Mutations in a minibinder against segregation and condensation protein B

The target is segregation and condensation protein B from Thermotogota.

Target sequence: MQLKAAIEALIFASNGITLERLIKILEKDPEEIKRALEELKKEYEDEAHGVVLREVNGRYRFFTKPEYAGFVSKLSGRKYKNLTDTQMEVVALLLISGPIPKSEIDAFRGKDSSAVLSSLQRMGIVRKKRKGKSYLYQLSPSFVESTMLDEILKEVSQKLSSDGGES

Starting binder sequence: MSKKKKAKEEVKKEVVKQLAFALLEYFINKGSGSINEEIKKYLKKIVEMIKEKGFSEEVLEELAEVLKKYGFEELAEEFKKLYKEQ

In silico complex, binder last:
Amino acid sequence: MQLKAAIEALIFASNGITLERLIKILEKDPEEIKRALEELKKEYEDEAHGVVLREVNGRYRFFTKPEYAGFVSKLSGRKYKNLTDTQMEVVALLLISGPIPKSEIDAFRGKDSSAVLSSLQRMGIVRKKRKGKSYLYQLSPSFVESTMLDEILKEVSQKLSSDGGES
Amino acid sequence: MSKKKKAKEEVKKEVVKQLAFALLEYFINKGSGSINEEIKKYLKKIVEMIKEKGFSEEVLEELAEVLKKYGFEELAEEFKKLYKEQ
């Protein structure tokens, strides 16, 4: 009866839940659950809500909207606060050009990036991914997807490409 | 590829880069999520590049609407102020 409400409660209580687990707990038709999830996602897009529902790494989870990040950061220690200029430089490079090996990061910066990459890894902002005998560095998928940074940059790029500009 | 198209492609890359800096600063800056002077600098550079390099000025309004669409209303309003004041 109140399937959307039950799903909402499970997402909230779990702080992120897979579709498989929702199906097991609710014992409802998977297509009904998927439809209810899409309806919830649409409802939470409304500006009256301070959170958005997204699927990240196979889990449905609520994330705070970017415009409220300042308020949210006051509730607890900020995990991203006070990034150094060097840390911001590396984060921006990886957002635009990642995944890339450390050697490319070092080449861009003209100096060793081991310490700054280790620091960003400890903060959960950067992760490395094996490619053959070496590693590629990238922004954490959770970080990127929860901020929607890659989606917005892609759409901006599309708008600039489609602009006639020659009217 | 013509020189005009290649130059426009270079500007596009730079606009995307400046926007990436603005969004990262907005999202990560000192824990506030507010508009600071660095964000204004990045946005102003975007406005200047679009106005100077053969993009229509309607592109500026389209970019503001994209920012708003993704929930960055404060950033979109600051961007609007900048291109309307210049």
């Amino acid at each position: 009866m109140q399937l959307k409400a039950a799903i909402e409660a499970l997402i909230f209580a779990s702080n992120g839940i897979t579709l498989e687990r929702l199906i097991k707990i609710l014992e409802k038709d998977p297509e009904e659950i998927k439809r209810a999830l899409e309806e919830l996602k649409k409802e939470y897009e409304d500006e009256a809500h301070g959170v958005v529902l997204r699927e990240v790494n196979g889990r449905y989870r609520f994330f705070t909207k970017p415009e409220y990040a300042g308020f949210v950061s006051k509730l607890s220690g900020r995990k991203y606060k006070n990034l150094t200029d060097t840390q911001m430089e590396v984060v921006a490079l990886l957002l635009i050009s990642g995944p890339i090996p450390k050697s490319e990061i070092d080449a861009f910066r003209g100096k060793d990036s081991s310490a700054v990459l280790s620091s960003l890894q400890r903060m959960g902002i950067v992760r490395k991914k094996r490619k053959g005998k070496s590693y590629l560095y990238q922004l954490s998928p959770s970080f990127v997807e929860s901020t929607m940074l890659d989606e917005i940059l892609k759409e901006v790029s599309q708008k600039l490409s489609s602009d006639g500009g020659e009217s | 590829m013509s020189k005009k198209k290649k130059a426009k492609e270079e500007v596009k890359k730079e606009v995307v880069k400046q926007l990436a800096f603005a969004l990262l600063e907005y999202f990560i800056n000192k824990g506030s999520g507010s508009i600071n002077e660095e964000i204004k600098k990045y946005l102003k550079k975007i406005v200047e590049m679009i106005k100077e390099k053969g993009f229509s000025e309607e592109v500026l309004e389209e970019l503001a609407e994209v920012l708003k669409k993704y929930g960055f209303e404060e950033l979109a309003e600051e961007f609007k102020k900048l291109y309307k004041e210049q």

All structures and outcomes here are computed rather than measured, and real binding may differ.

1. We begin with K8R and Y26A, both in the binder's first helix. K8 hydrogen bonds to the backbone of target G164, while Y26 has no lasting contact with the target. Relative to the starting design, the pair seems to leave predicted complex formation unaffected. R8 bonds to the backbone of target D163 instead, so one long, positive side chain probably stands in for another. The starting design remains the running best.

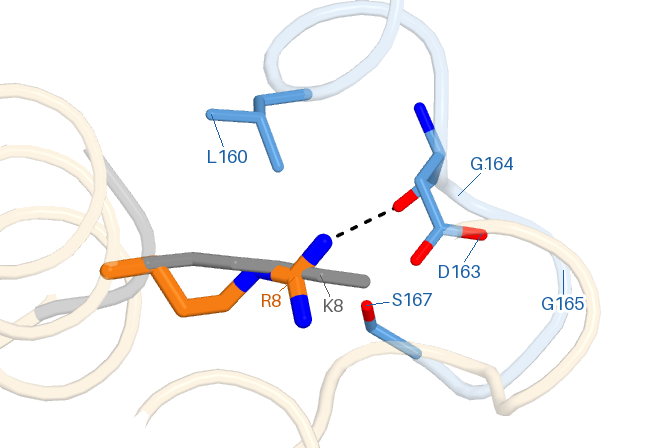
K8R near target D163 and G164, with the old side chain in gray, the new one in orange and target residues in blue. Each close-up shows one of several predicted models, with close polar atoms joined by dashes; a bond that most other predictions lack is treated as absent in the text.

2. Further along that helix, E25A removes a glutamate that only grazes target M88. Compared with the running best, this mutation produces equivalent predicted binding. Alanine grazes the same methionine, which suggests that the carboxylate adds little here. We keep E25.

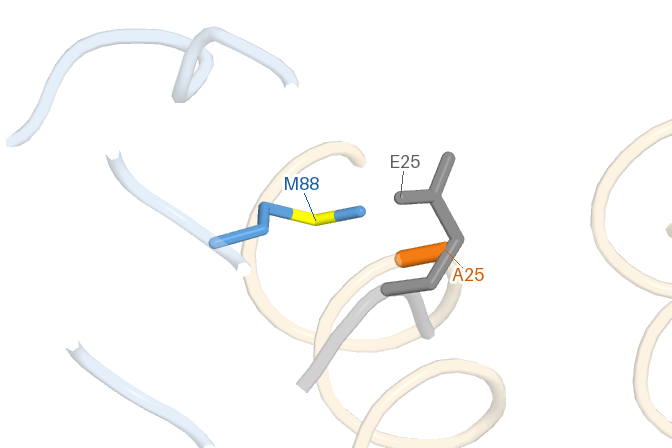
E25A beside target M88.

3. Next is I28F, at the end of the first helix, where isoleucine rests against target Y80, L83, M88 and F143. Binding-wise, the mutant is predicted to be improved. Phenylalanine keeps target Y80, L83 and F143 and trades M88 for I125. The larger, flat ring probably fills this hydrophobic, partly aromatic pocket more fully. I28F goes into the running best.

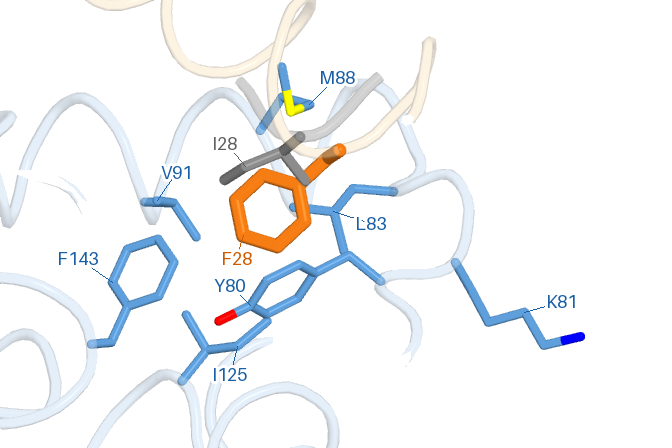
I28F among target Y80, L83, M88, I125 and F143.

4. This mutant combines K17R, L23N and E25Q in the first helix. K17 lies against target I96, L23 against target L149 and I152, and E25 brushes target M88. In terms of predicted binding, it is a step backward from the running best. R17 and Q25 keep the old contacts, but N23 loses target I152. Binder L24 picks up target L149, while binder N29 loses its hydrogen bond to the backbone of target L83. A polar amide among hydrophobic side chains is the likeliest culprit, though L23N is not tested alone. We keep none of the three.

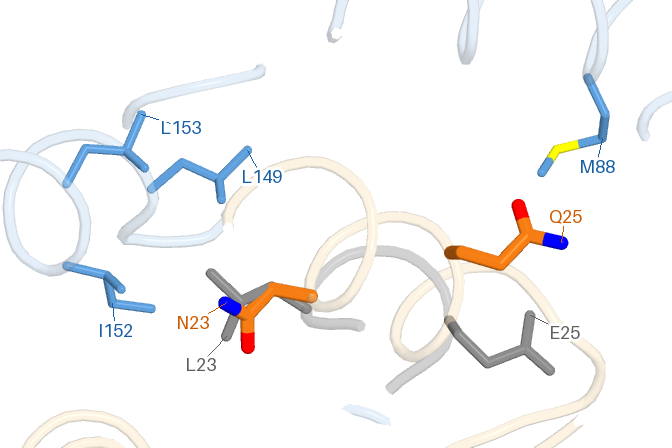
L23N and E25Q with target M88, L149, I152 and L153.

5. G54M puts a side chain on a binder loop glycine that makes no consistent target contact. The mutant's predicted affinity sinks far below the running best. The binder can no longer be placed reliably on the target, so contacts offer no explanation. Perhaps the loop needs a backbone shape that glycine allows, to present binder F55 and S56 to target D163. Glycine stays.

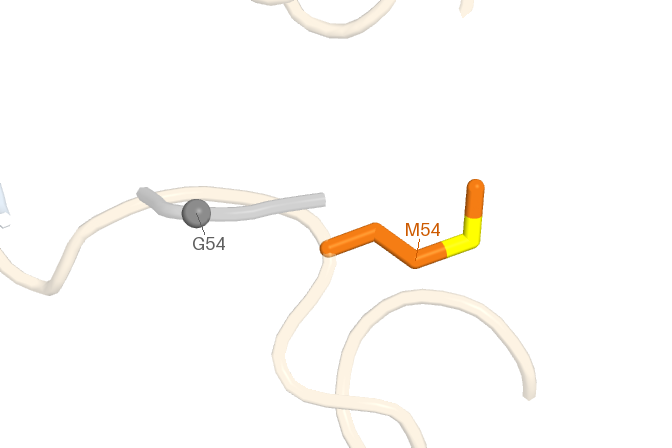
G54M laid onto the running best's pose, with no target residue close enough to draw.

6. Back in the first helix, L19K replaces a leucine that sits against target L153 and V156. In comparison to the running best, the binder carrying L19K shows a large loss of predicted affinity. No trustworthy bound arrangement emerges. Burying a charge against these hydrocarbon side chains would strip away its water without supplying a partner, which may be the cause. We keep L19.

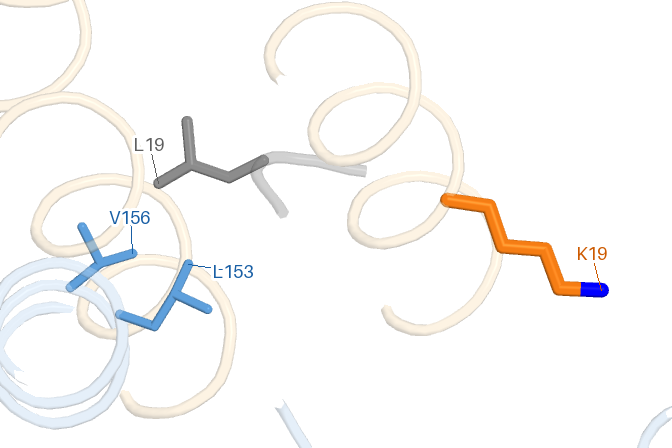
L19K laid onto the running best's pose, beside target L153 and V156.

7. Now K8N comes with E62T and Y70M in the binder's third helix. In the running best, K8 forms a salt bridge with target D163, and E62 touches target K159. Y70 lies across target M148, E151, I152 and E155, hydrogen bonding to the last. Together, the mutations seem to disfavor complex formation in the prediction. N8 makes no lasting contact, T62 still touches target K159, and M70 retains only target I152. Binder K69 also stops resting against target E155. Losing tyrosine's broad ring and hydroxyl plausibly hurts, but so might losing the salt bridge. The running best stands.

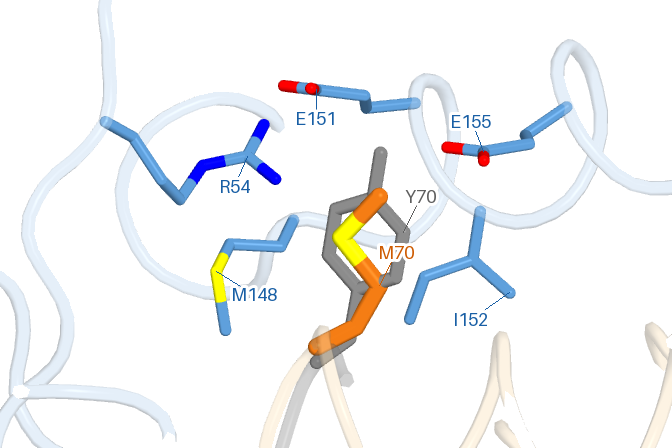
Y70M with target M148, E151, I152 and E155.

8. Here we have F27Q in the first helix, with G71F and F72Y in the loop after the third. F27 contacts target P66 and T147, G71 just reaches target P66, and F72 contacts target P66 and I152. Compared with the running best, the combination produces tighter predicted binding. F71 now spreads over target E45, V52, R54 and K65, while Y72 keeps the old partners and Q27 makes only glancing contacts. Binder V16 takes over target I96 from binder K17, binder A20 meets target A92, and the backbones of binder F28 and target N82 hydrogen bond. The ring at 71 may help by covering valine and the hydrocarbon stems of charged residues, though this mutant cannot apportion credit. All three mutations are carried forward.

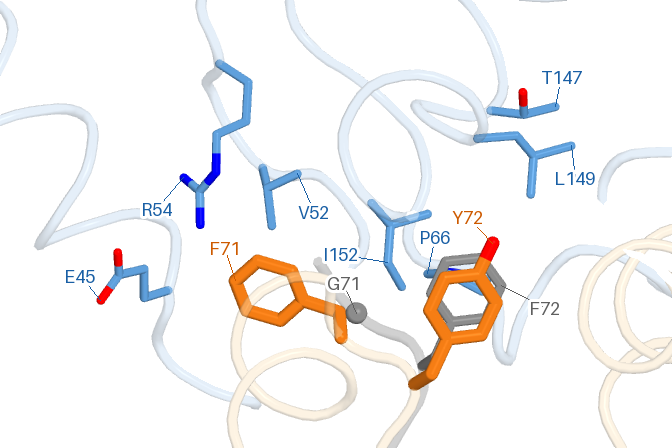
G71F and F72Y with target E45, V52, R54, P66 and I152.

9. L24V shortens a first-helix side chain that touches target M88 and V91. Binding-wise, the mutant is predicted to be essentially unchanged. Valine keeps both partners and adds target A92. Nearby contacts shuffle, with target I96 returning to binder K17 and binder F28 losing its backbone bond to target N82. The site apparently accepts either aliphatic residue, and we keep leucine.

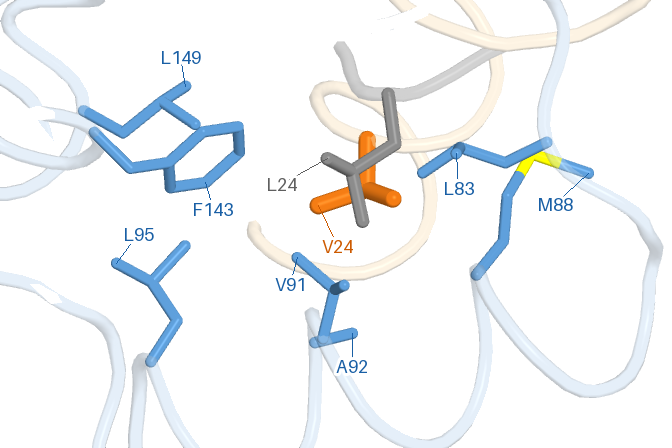
L24V facing target M88, V91 and A92.

10. One helical turn earlier, F21E replaces a ring lying on target M88, E89 and A92. In terms of predicted binding, this is neither a gain nor a loss. E21 touches only target A92, and a hydrogen bond to the backbone of target L83 passes from binder N29 to binder F28. This position may be exposed enough for a charge to stay hydrated. F21 stays.

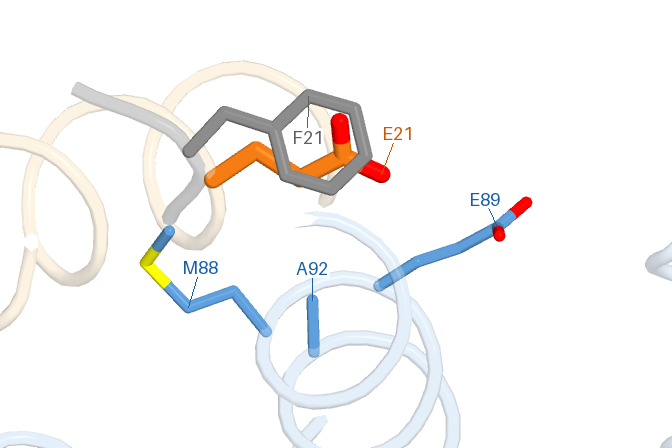
F21E beside target M88, E89 and A92.

11. K30M and Y72W both fall in binder loops. K30 skims target N82, and Y72 sits against target P66 and I152. The mutant's computed affinity probably sinks below the running best. M30 skims target G70, and W72 keeps tyrosine's partners, but binder L24 loses target M88 and binder V66 loses target I152. The bulkier tryptophan may nudge the helices out of position, although K30M could also contribute. Neither is kept.

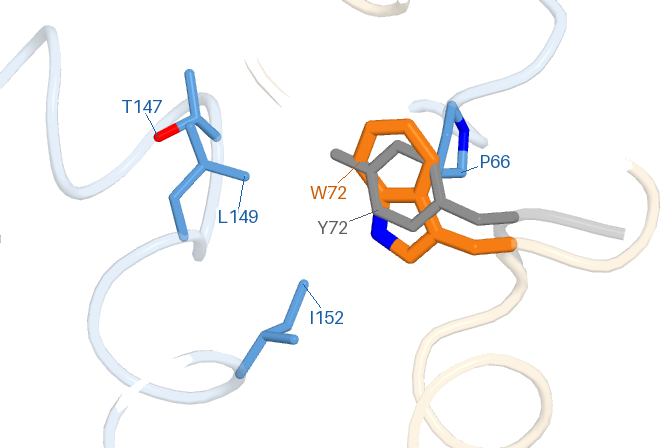
Y72W with target P66, T147, L149 and I152.

12. We turn to K17Y in the first helix and E73P at the start of the fourth. K17 now only brushes target I96, and E73 has no regular target partner. In comparison to the running best, this binder shows a gain in predicted affinity. Y17 settles against target A92, L93, I96 and F108, and P73 meets target E67. Among other shifts, binder K12 gains target S161 and binder Y26 loses target P66. An aromatic ring probably suits that hydrophobic patch better than lysine, and proline often fits well where a helix begins. Their effects are not separated, and both join the running best.

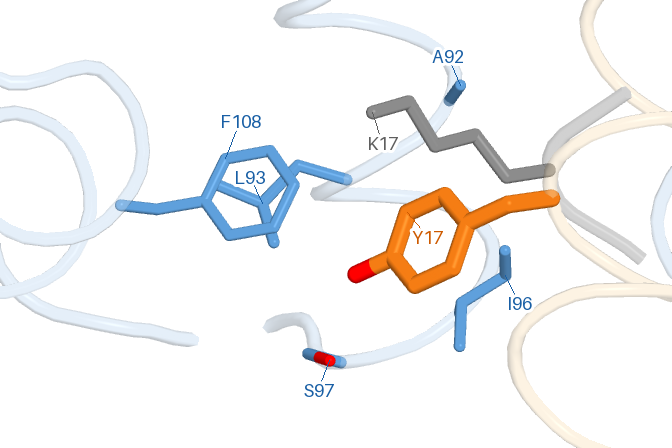
K17Y with target A92, L93, I96 and F108.

13. F71G returns a binder loop position to glycine, removing the ring that lies on target E45, V52, K65 and P66. Relative to the running best, it is predicted to disfavor complex formation. G71 makes a backbone hydrogen bond with target E67, and binder Y70 loses target M148. The new bond apparently cannot replace the ring's packing. Because this mutation comes alone, it supports a contribution from F71 itself, which we keep.

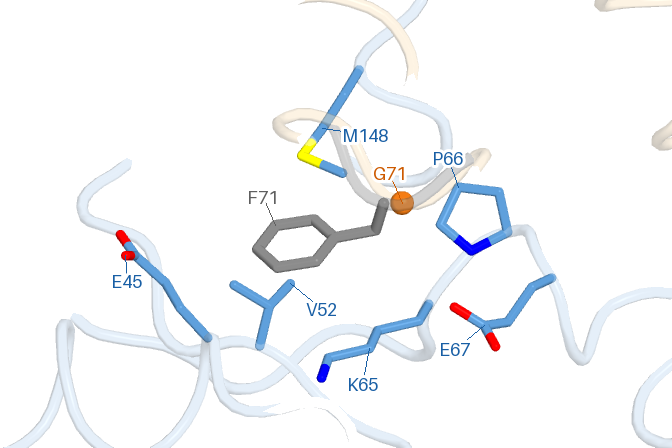
F71G with target E45, V52, K65, P66 and E67.

14. This mutant pairs F71G with E62I in the third helix. E62 rests against target K159, and F71 covers the patch just described. Compared with the running best, the pair produces looser predicted binding. I62 still touches target K159, G71 again bonds to target E67, and binder F28 loses its backbone bond to target L83. The missing ring is the likely cause, and isoleucine does not make up for it. We take neither mutation.

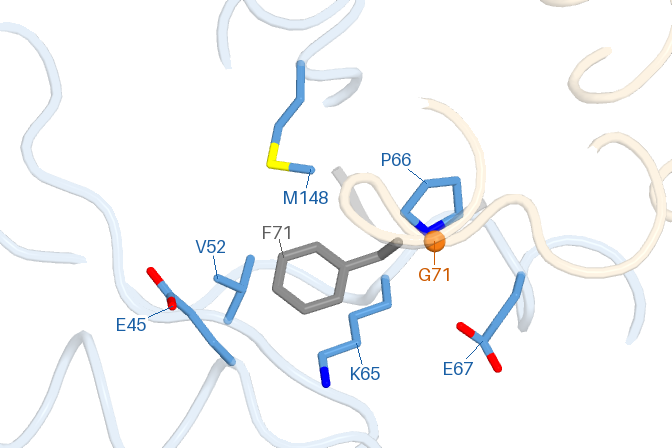
F71G in the mutant that also carries E62I, near target E45, V52, K65, P66 and E67.

15. N29Y sits just past the first helix, where asparagine lightly touches target N82, L83 and M88. Binding-wise, the mutant is expected to be about the same. Y29 leans on target M88, but that contact may be too peripheral to matter. We keep N29.

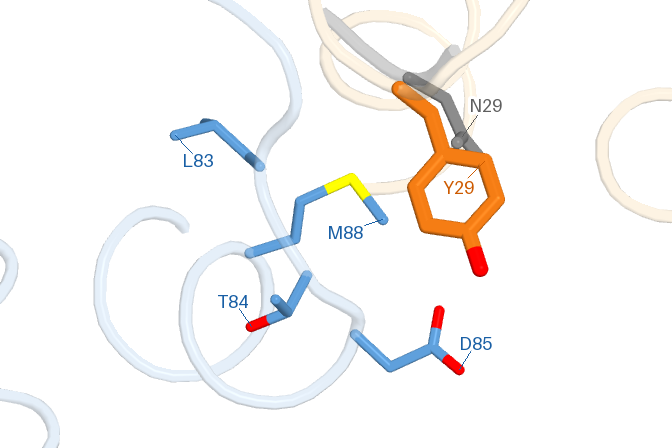
N29Y near target L83, T84, D85 and M88.

16. Y42R changes a residue in the binder's second helix that has no persistent contact with the target. In terms of predicted binding, it is neither a gain nor a loss relative to the running best. R42 also stays off the interface. Contacts shift elsewhere, with binder L24 gaining target L149 and binder Y70 losing target M148, for example, to no apparent net effect. Y42 stays.

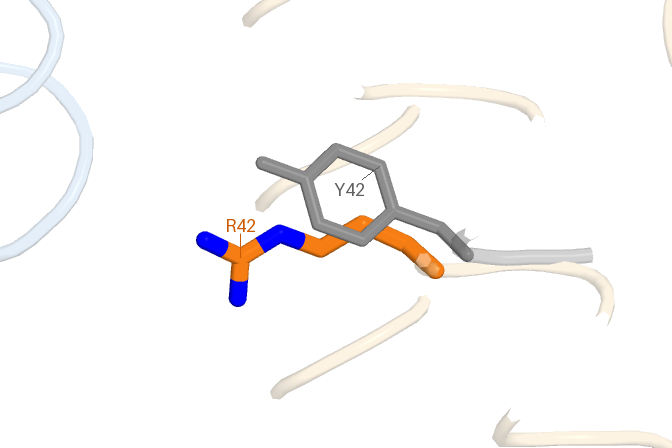
Y42R, with no target residue close enough to draw.

The best design overall is mutant 12, which carries K17Y, F27Q, I28F, G71F, F72Y and E73P. Its interface is modelled with confidence, and its predicted binding is far better than that of the starting design.

Final binder sequence: MSKKKKAKEEVKKEVVYQLAFALLEYQFNKGSGSINEEIKKYLKKIVEMIKEKGFSEEVLEELAEVLKKYFYPELAEEFKKLYKEQ

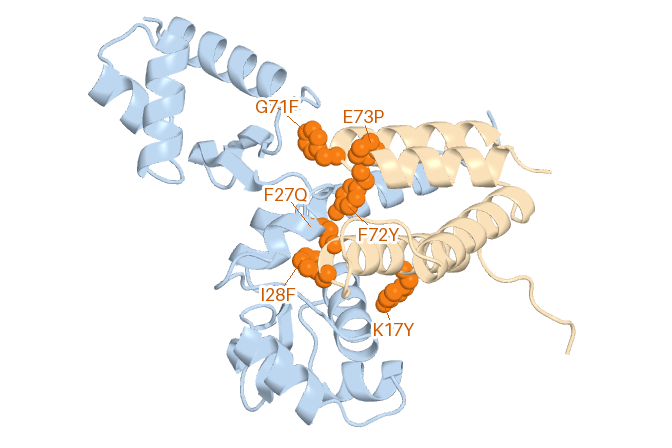
The final complex, with the target in pale blue, the binder in pale orange and side chains that differ from the start as orange spheres.

So what does this target want from a binder? The predictions favor a hydrophobic face on the first helix, with binder L19 and L23 against target L149, I152, L153 and V156, and leucine or valine at binder position 24. Around that core, they favor aromatic rings. The clearest cases are binder F28, in the pocket by target Y80, L83 and F143, and binder F71, on the patch around target V52 and K65. Tyrosine at binder 17, facing target I96 and F108, and at 70, hydrogen bonding to target E155, has support only from combined mutations, as do binder Q27, Y72 and P73.

Binder positions 21, 25, 29 and 42 tolerate the replacements tried singly. The predictions argue most strongly against lysine at 19 and methionine in place of the loop glycine at 54. They also disfavor removing the ring at 71 and, less certainly, a polar residue at 23, methionine at 70 or tryptophan at 72.